Mutating a nanobody against a Pseudomonas DUF4398 domain-containing protein

The target, a DUF4398 domain-containing protein from Pseudomonas (possibly a single domain): MKTSPAVTHPKSLLAALALGGTLLLTGCAGNPPTEQFAVTNTVVKSAVAAGGPEYAPVPMKAAQDKLAAAESLLRDDQYEQARMMAEQAEWDARVAERTALATKAQKTLQDSQQGVQQIREEGARTPIIVQ

The starting nanobody, numbered sequentially along its chain: QVQLQESGGGLVQAGGSLRLSCAASGSISSLFLMDWDRQAPGKQRELVATIFSGGVTIYADSVKGRFTISRDNAKNTVYLQMNSLKPEDTAVYYCNALNDPSSDDPGVYWGQGTQVTVSS

The predicted pose of the binder on its target:
Amino acid sequence: MKTSPAVTHPKSLLAALALGGTLLLTGCAGNPPTEQFAVTNTVVKSAVAAGGPEYAPVPMKAAQDKLAAAESLLRDDQYEQARMMAEQAEWDARVAERTALATKAQKTLQDSQQGVQQIREEGARTPIIVQ
Amino acid sequence: QVQLQESGGGLVQAGGSLRLSCAASGSISSLFLMDWDRQAPGKQRELVATIFSGGVTIYADSVKGRFTISRDNAKNTVYLQMNSLKPEDTAVYYCNALNDPSSDDPGVYWGQGTQVTVSS
């Protein structure tokens, strides 16, 4: 008979995010979450303008779909659910925007490197004299 | 595809009214939402009002009860009726729109902006 002590995982330390200094009064019944929608609308538009549909299509589509779902929930007076969905759309849009900007910058660098390499190859060739 | 052009800005005394118009050169019935944003000198651009394709409207707290967004699909135009104007409302106002996400052209469209100046 062997008794092994149960493997006990230490309790996960719940990191309390203390954002209590500025209370956001959103998402309660009877209070439309207009502040969250204002942020989300702005960030989604910014992500589209940054090239999200082209350069970050997965998070961009997620953001747009969640914003549409949030609007539908808002139309049905599901304010807390609408607020949560709009917040998720905001996060996906921020990912889309940052990804799109990074991808565009990398493509621009790659195009410049190809241009420099092509100039070096052309400069190394002796021109053919055409009669 | 959709081009937006704002009009109706200007100089007005505090307590006065202005009506901004945003005329579209394409159908606005395919747009998911249309907004009015504003940007005062040295400040971040902020949302003023939204109208979704389903008719839901949203207003910034600073303009609730004073501003009204509406649209007229027959005229391809979105309006912002601005009443009880305050000097704090001084800004460039931008009309913008987000296309339906199921569209083949998933874009955002911006107007050039119209200046509103409210004198005390």
């Amino acid at each position: 008979m062997k008794t092994s002590p149960a493997v006990t995982h230490p309790k996960s330390l719940l990191a309390a995010l203390a954002l209590g200094g500025t209370l956001l009064l959103t998402g309660c019944a009877g209070n439309p979450p207009t502040e969250q929608f204002a942020v989300t609308n702005t960030v989604v538009k910014s992500a589209v303008a940054a090239g999200g549909p082209e350069y970050a299509p997965v998070p961009m589509k997620a953001a747009q779909d969640k914003l549409a779902a949030a609007e539908s929930l808002l139309r049905d007076d599901q304010y807390e659910q609408a607020r949560m969905m709009a917040e998720q759309a905001e996060w996906d849009a921020r990912v889309a925007e940052r990804t799109a900007l990074a991808t565009k910058a990398q493509k621009t660098l790659q195009d410049s490197q190809q241009g420099v390499q092509q100039i070096r190859e052309e400069g190394a060739r002796t021109p053919i004299i055409v009669q | 595809q959709v081009q937006l052009q704002e009009s109706g800005g200007g100089l007005v005394q505090a307590g006065g009214s202005l009506r901004l118009s945003c005329a579209a050169s394409g159908s606005i019935s395919s747009l998911f939402l249309m907004d009015w944003d504003r940007q005062a000198p040295g400040k971040q651009r902020e949302l003023v009002a939204t109208i979704f394709s389903g008719g839901v409207t949203i207003y910034a707290d600073s303009v609730k009860g004073r501003f009204t967004i509406s649209r007229d699909n027959a005229k391809n135009t979105v309006y912002l009726q601005m009443n009880s104007l305050k000097p704090e409302d001084t800004a460039v106002y931008y009309c913008n729109a987000l296309n339906d996400p199921s569209s083949d052209d998933p874009g955002v469209y911006w107007g050039q902006g119209t200046q509103v100046t409210v004198s005390s």

Every structure and every effect on binding described here was predicted by a computational model, and none was measured.

1. The first mutation, S103→P, replaced a CDR3 serine that had no stable contact with the target. All told, the variant was predicted to bind more strongly, and it became the running best. The proline made no lasting contact either, and binder P106 stopped resting against target P53. The contacts did not explain the gain, though proline may have restricted the loop to a useful shape.

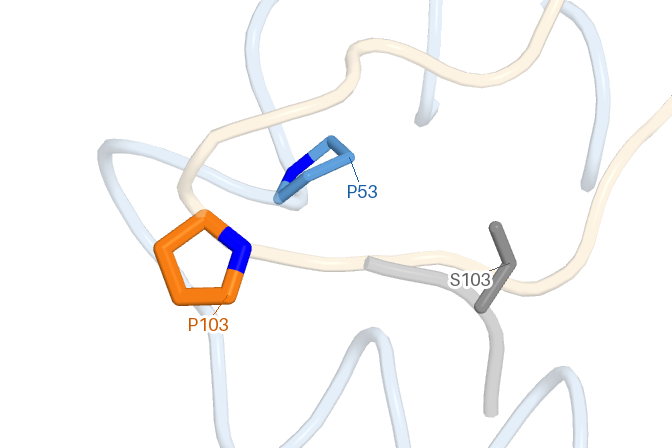
S103→P near target P53, with the old binder laid onto the new pose, the old side chain gray, the new one orange and the target blue. Throughout, dashed lines are the polar contacts of just the one model drawn; the text counts only contacts that most of the models share.

2. L33→W enlarged a CDR1 leucine that only grazed target N41 and L67. The model suggested that this left affinity far lower than before. The tryptophan did settle against target L67, but its bulky rings may have disturbed the fit nearby.

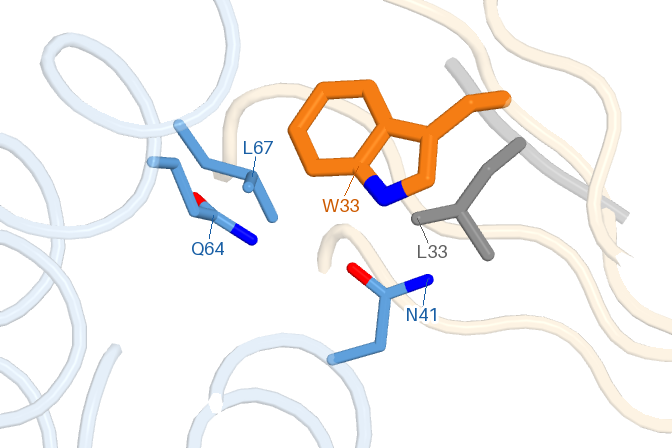
L33→W beside target N41, Q64 and L67.

3. V56→E put a negative charge in CDR2, where valine lay against target E71, L74 and R75. With it in place, the modelled binder appeared to underperform the running best. Glutamate kept only the L74 contact, probably because a flexible acid suited neither the close packing nor the like charge of target E71.

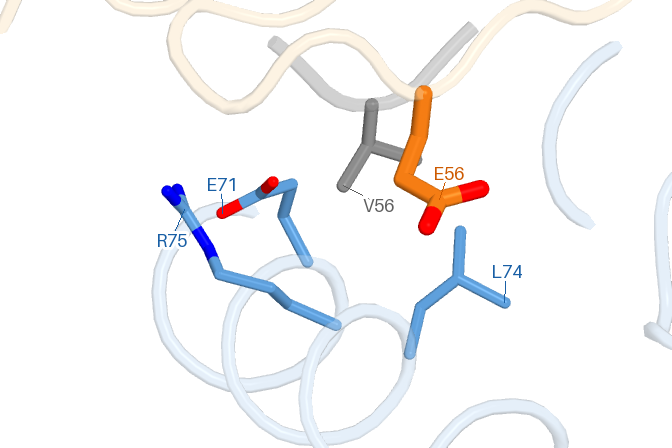
V56→E with target E71, L74 and R75.

4. F32→L removed a CDR1 ring that rested on target L67 and A68. All told, the variant was expected to bind more weakly. Leucine merely brushed target Q64 and A68, suggesting that this stretch of helix called for phenylalanine's reach and broad face.

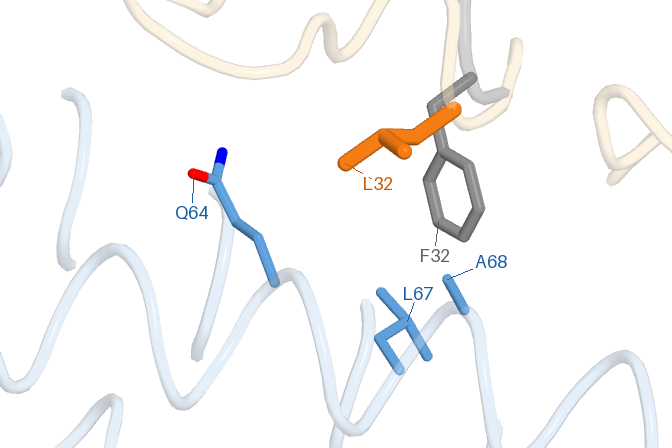
F32→L opposite target Q64, L67 and A68.

5. G54→E added an acidic side chain where a CDR2 glycine lightly touched target E71 and R75. The model put affinity far lower than before. It could not place the variant reliably, so no new contacts could be read. Repulsion from target E71 was one plausible cause.

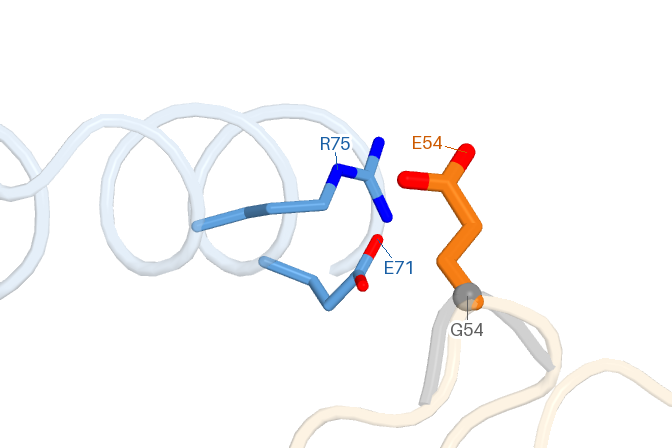
G54→E near target E71 and R75, with the variant laid onto the earlier design's pose.

6. G54→R gave the same glycine, at the edge of target E71 and R75, a positive side chain. In the prediction, this binder roughly matched the running best, and glycine stayed. Arginine lay against both residues, forming a salt bridge with E71 and a hydrogen bond to target S72. Its closeness to the positive R75 may have cancelled those gains.

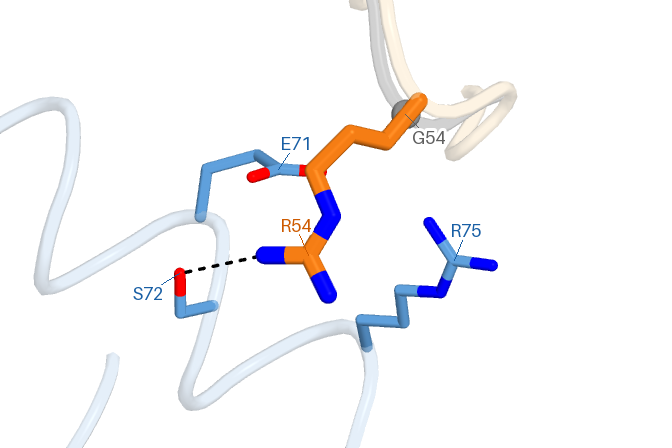
G54→R with target E71, S72 and R75.

7. I58→L shifted the branch point of a CDR2 side chain that sat against target T34 and F37. All told, the variant was computed to bind more strongly, and the mutation joined S103→P in the running best. Leucine kept F37 and exchanged T34 for target L74. Bridging two hydrophobic side chains likely suited it better than leaning on a partly polar threonine.

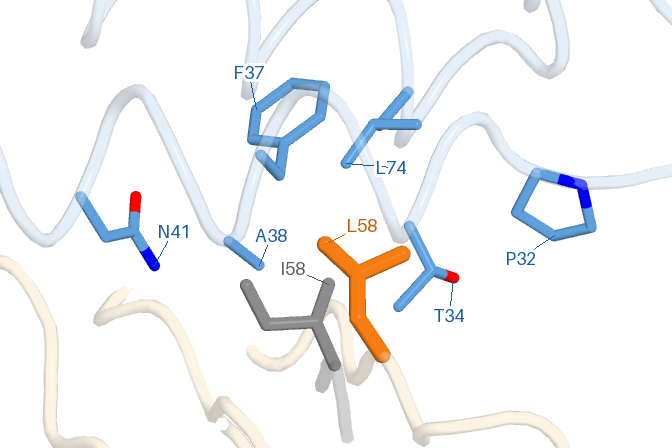
I58→L among target residues including T34, F37 and L74.

8. M34→V shortened a CDR1 residue with no persistent target contact. The model suggested that this left affinity higher than before, so it too was carried forward. Valine also stayed off the target, leaving the gain unexplained by contacts. It may have altered how the loop was supported.

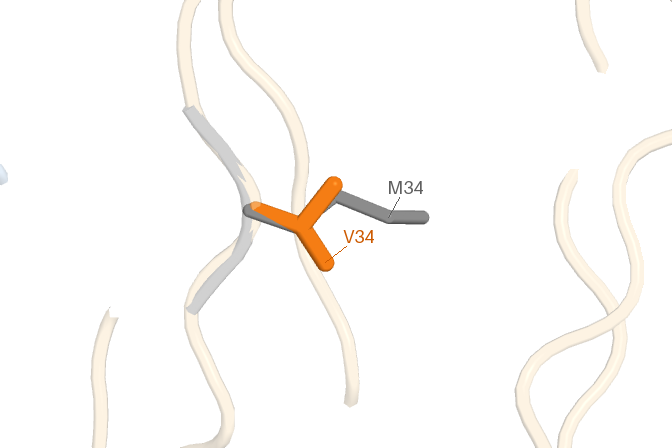
M34→V, with no target residue close enough to draw.

9. F52→N put a small polar amide in place of a CDR2 ring that pressed against target F37 and E71. With this mutation, the binder was predicted to fall far short of the running best. No dependable bound arrangement emerged. The likely cost was the loss of aromatic packing, which asparagine could not supply.

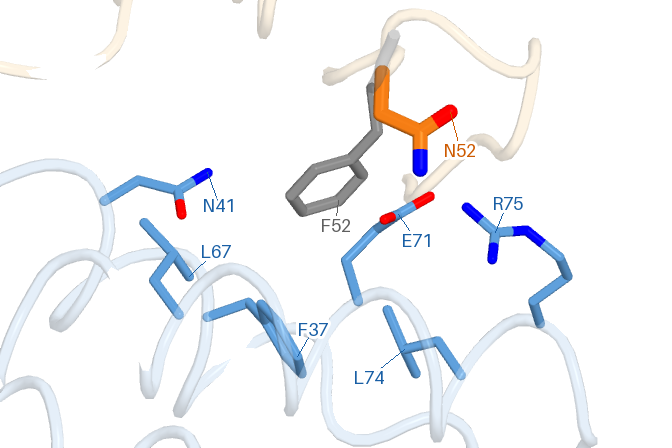
F52→N laid onto the earlier design's pose, among target residues including F37 and E71.

10. P106→S exchanged a CDR3 proline that just reached target V48. All told, the variant's predicted binding was hardly different, and the mutation was not kept. Serine skimmed V48 in the same way, so the proline ring apparently contributed little.

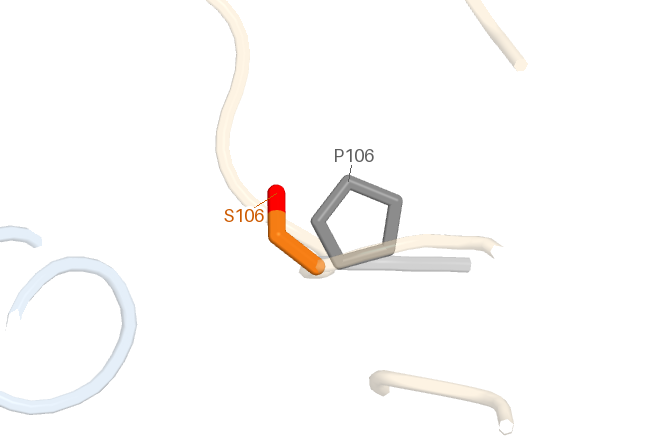
P106→S, with no target residue within drawing distance.

11. D100→N removed the charge from a CDR3 residue in faint contact with target Q64. The model left affinity about where it was, and aspartate remained. Asparagine made the same marginal contact, suggesting that the charge mattered little here.

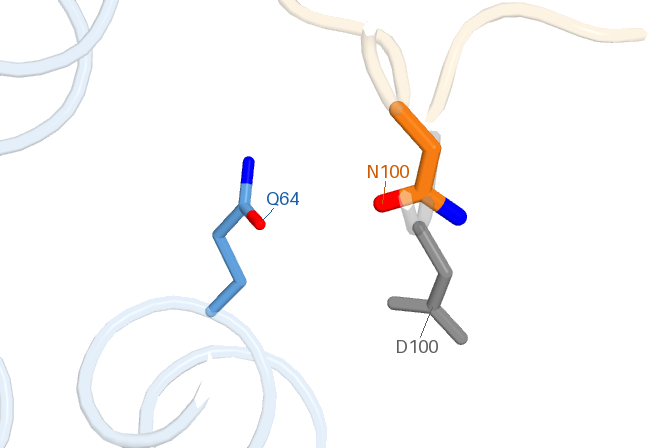
D100→N beside target Q64.

12. S102→N changed a CDR3 serine that had no consistent hold on the target. With it in place, the modelled binder appeared level with the running best, which was retained. Asparagine gained no hold either. Elsewhere, binder P106 replaced binder P101 against target P53, and binder W110 lost its packing with target K45, shifts that seemingly had little net effect.

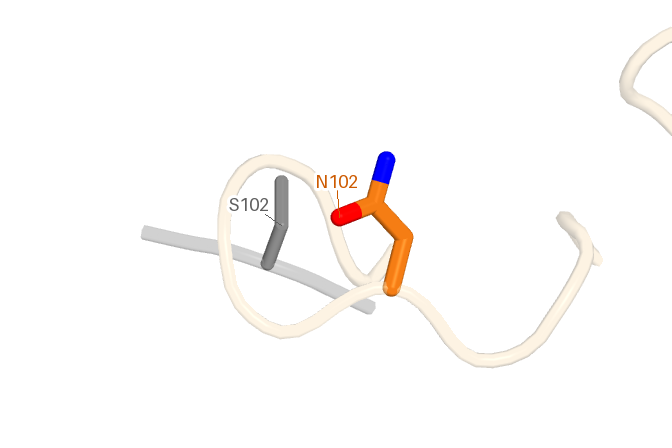
S102→N, with the old binder laid onto the new pose and no target residue near enough to show.

13. Y59→F removed the hydroxyl from a CDR2 tyrosine that made a backbone hydrogen bond to target T34. All told, the variant was expected to bind about equally well, and tyrosine was kept. The bond survived, as it did not involve the hydroxyl, which probably explained the tolerance.

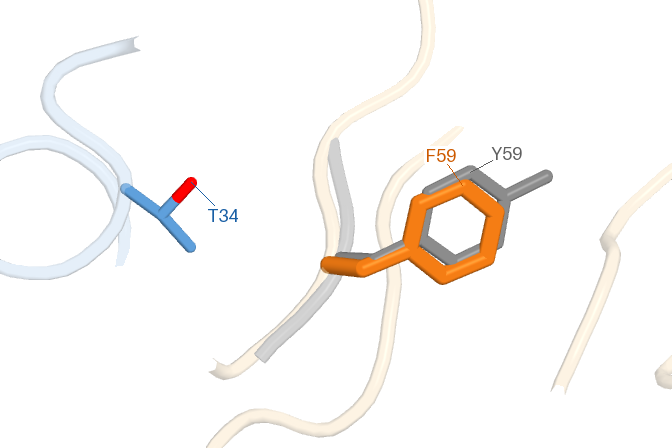
Y59→F next to target T34.

14. V56→I added one carbon to the CDR2 valine nestled among target E71, L74 and R75. The model suggested that this left affinity lower than before. Isoleucine held on to R75 alone. Since it was still hydrophobic, the loss pointed to a need for valine's particular size and shape.

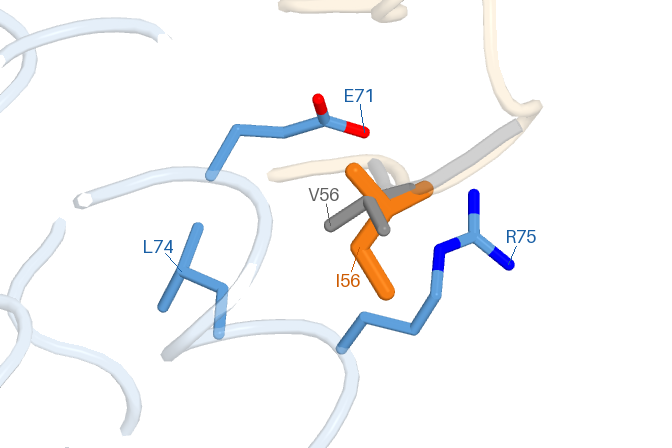
V56→I with target E71, L74 and R75.

15. G107→W placed a large aromatic side chain at a CDR3 glycine that scarcely met target V48. So mutated, the binder was predicted to underperform the running best. Tryptophan spread across target V48, P53, M60 and Q64, while binder F32 reached target E71 and binder N99 gained a backbone hydrogen bond to target Q64. However, binder Y59, P101 and V108 lost their respective contacts with target T34, P53 and A49. Accommodating the rings may have shifted the binder at a cost greater than the local gain.

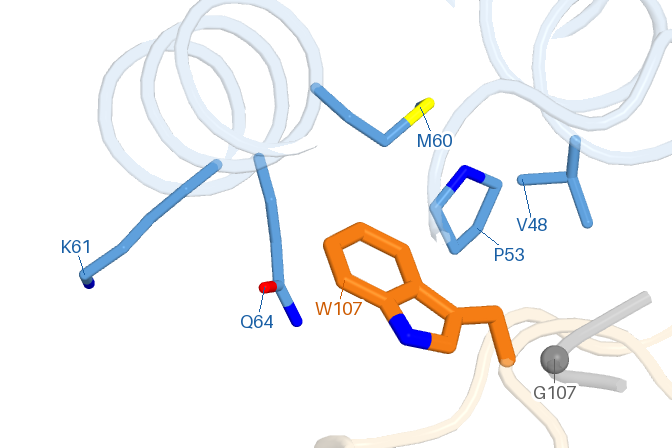
G107→W among target V48, P53, M60, K61 and Q64.

16. V56→K introduced a long, positive side chain where the CDR2 valine met target E71, L74 and R75. All told, the variant was computed to bind more weakly. Lysine kept L74 and R75 and formed a salt bridge with target D77, but the E71 contact disappeared, as did the bond from binder Y59 to target T34. As with glutamate and isoleucine, losing valine's compact fit was the likely cause.

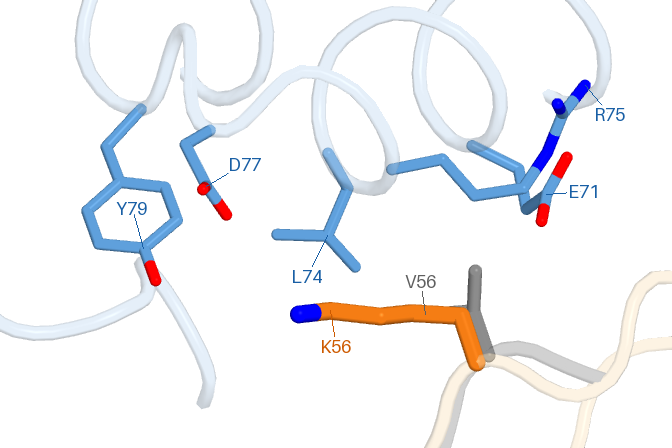
V56→K with target E71, L74, R75, D77 and Y79.

The best design overall carried M34→V/I58→L/S103→P. It was predicted to bind far better than the starting nanobody, and its interface was modelled with confidence.

Its sequence: QVQLQESGGGLVQAGGSLRLSCAASGSISSLFLVDWDRQAPGKQRELVATIFSGGVTLYADSVKGRFTISRDNAKNTVYLQMNSLKPEDTAVYYCNALNDPSPDDPGVYWGQGTQVTVSS

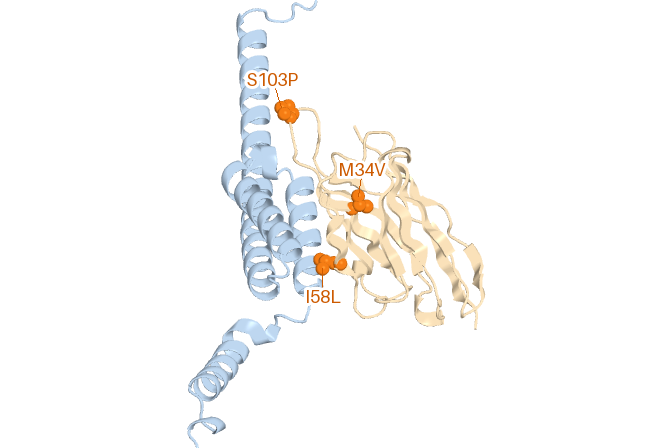
The whole final complex, with the target pale blue, the binder pale orange and the side chains from M34→V/I58→L/S103→P as orange spheres.

Against this largely helical site, the predictions favored closely fitted hydrophobic side chains. In CDR2, that meant an aromatic ring at 52, a compact valine at 56 and leucine at 58, together covering target F37, E71, L74 and R75. In CDR1, they favored phenylalanine at 32 against target L67 and A68. Valine at binder position 34 and proline at 103 also helped, presumably indirectly.

Other parts of the modelled interface were never varied, so their preferences remained untested. Binder D35 and T50 hydrogen-bonded to target N41. Target K45 formed a salt bridge with binder D35 and was flanked by binder N96, L98, V108 and W110.

The predictions argued against tryptophan at binder position 33 or 107, glutamate at 54, larger side chains at 56, and giving up the ring at 32 or 52. On the whole, they favored preserving and refining the existing packing over adding bulk or new salt bridges.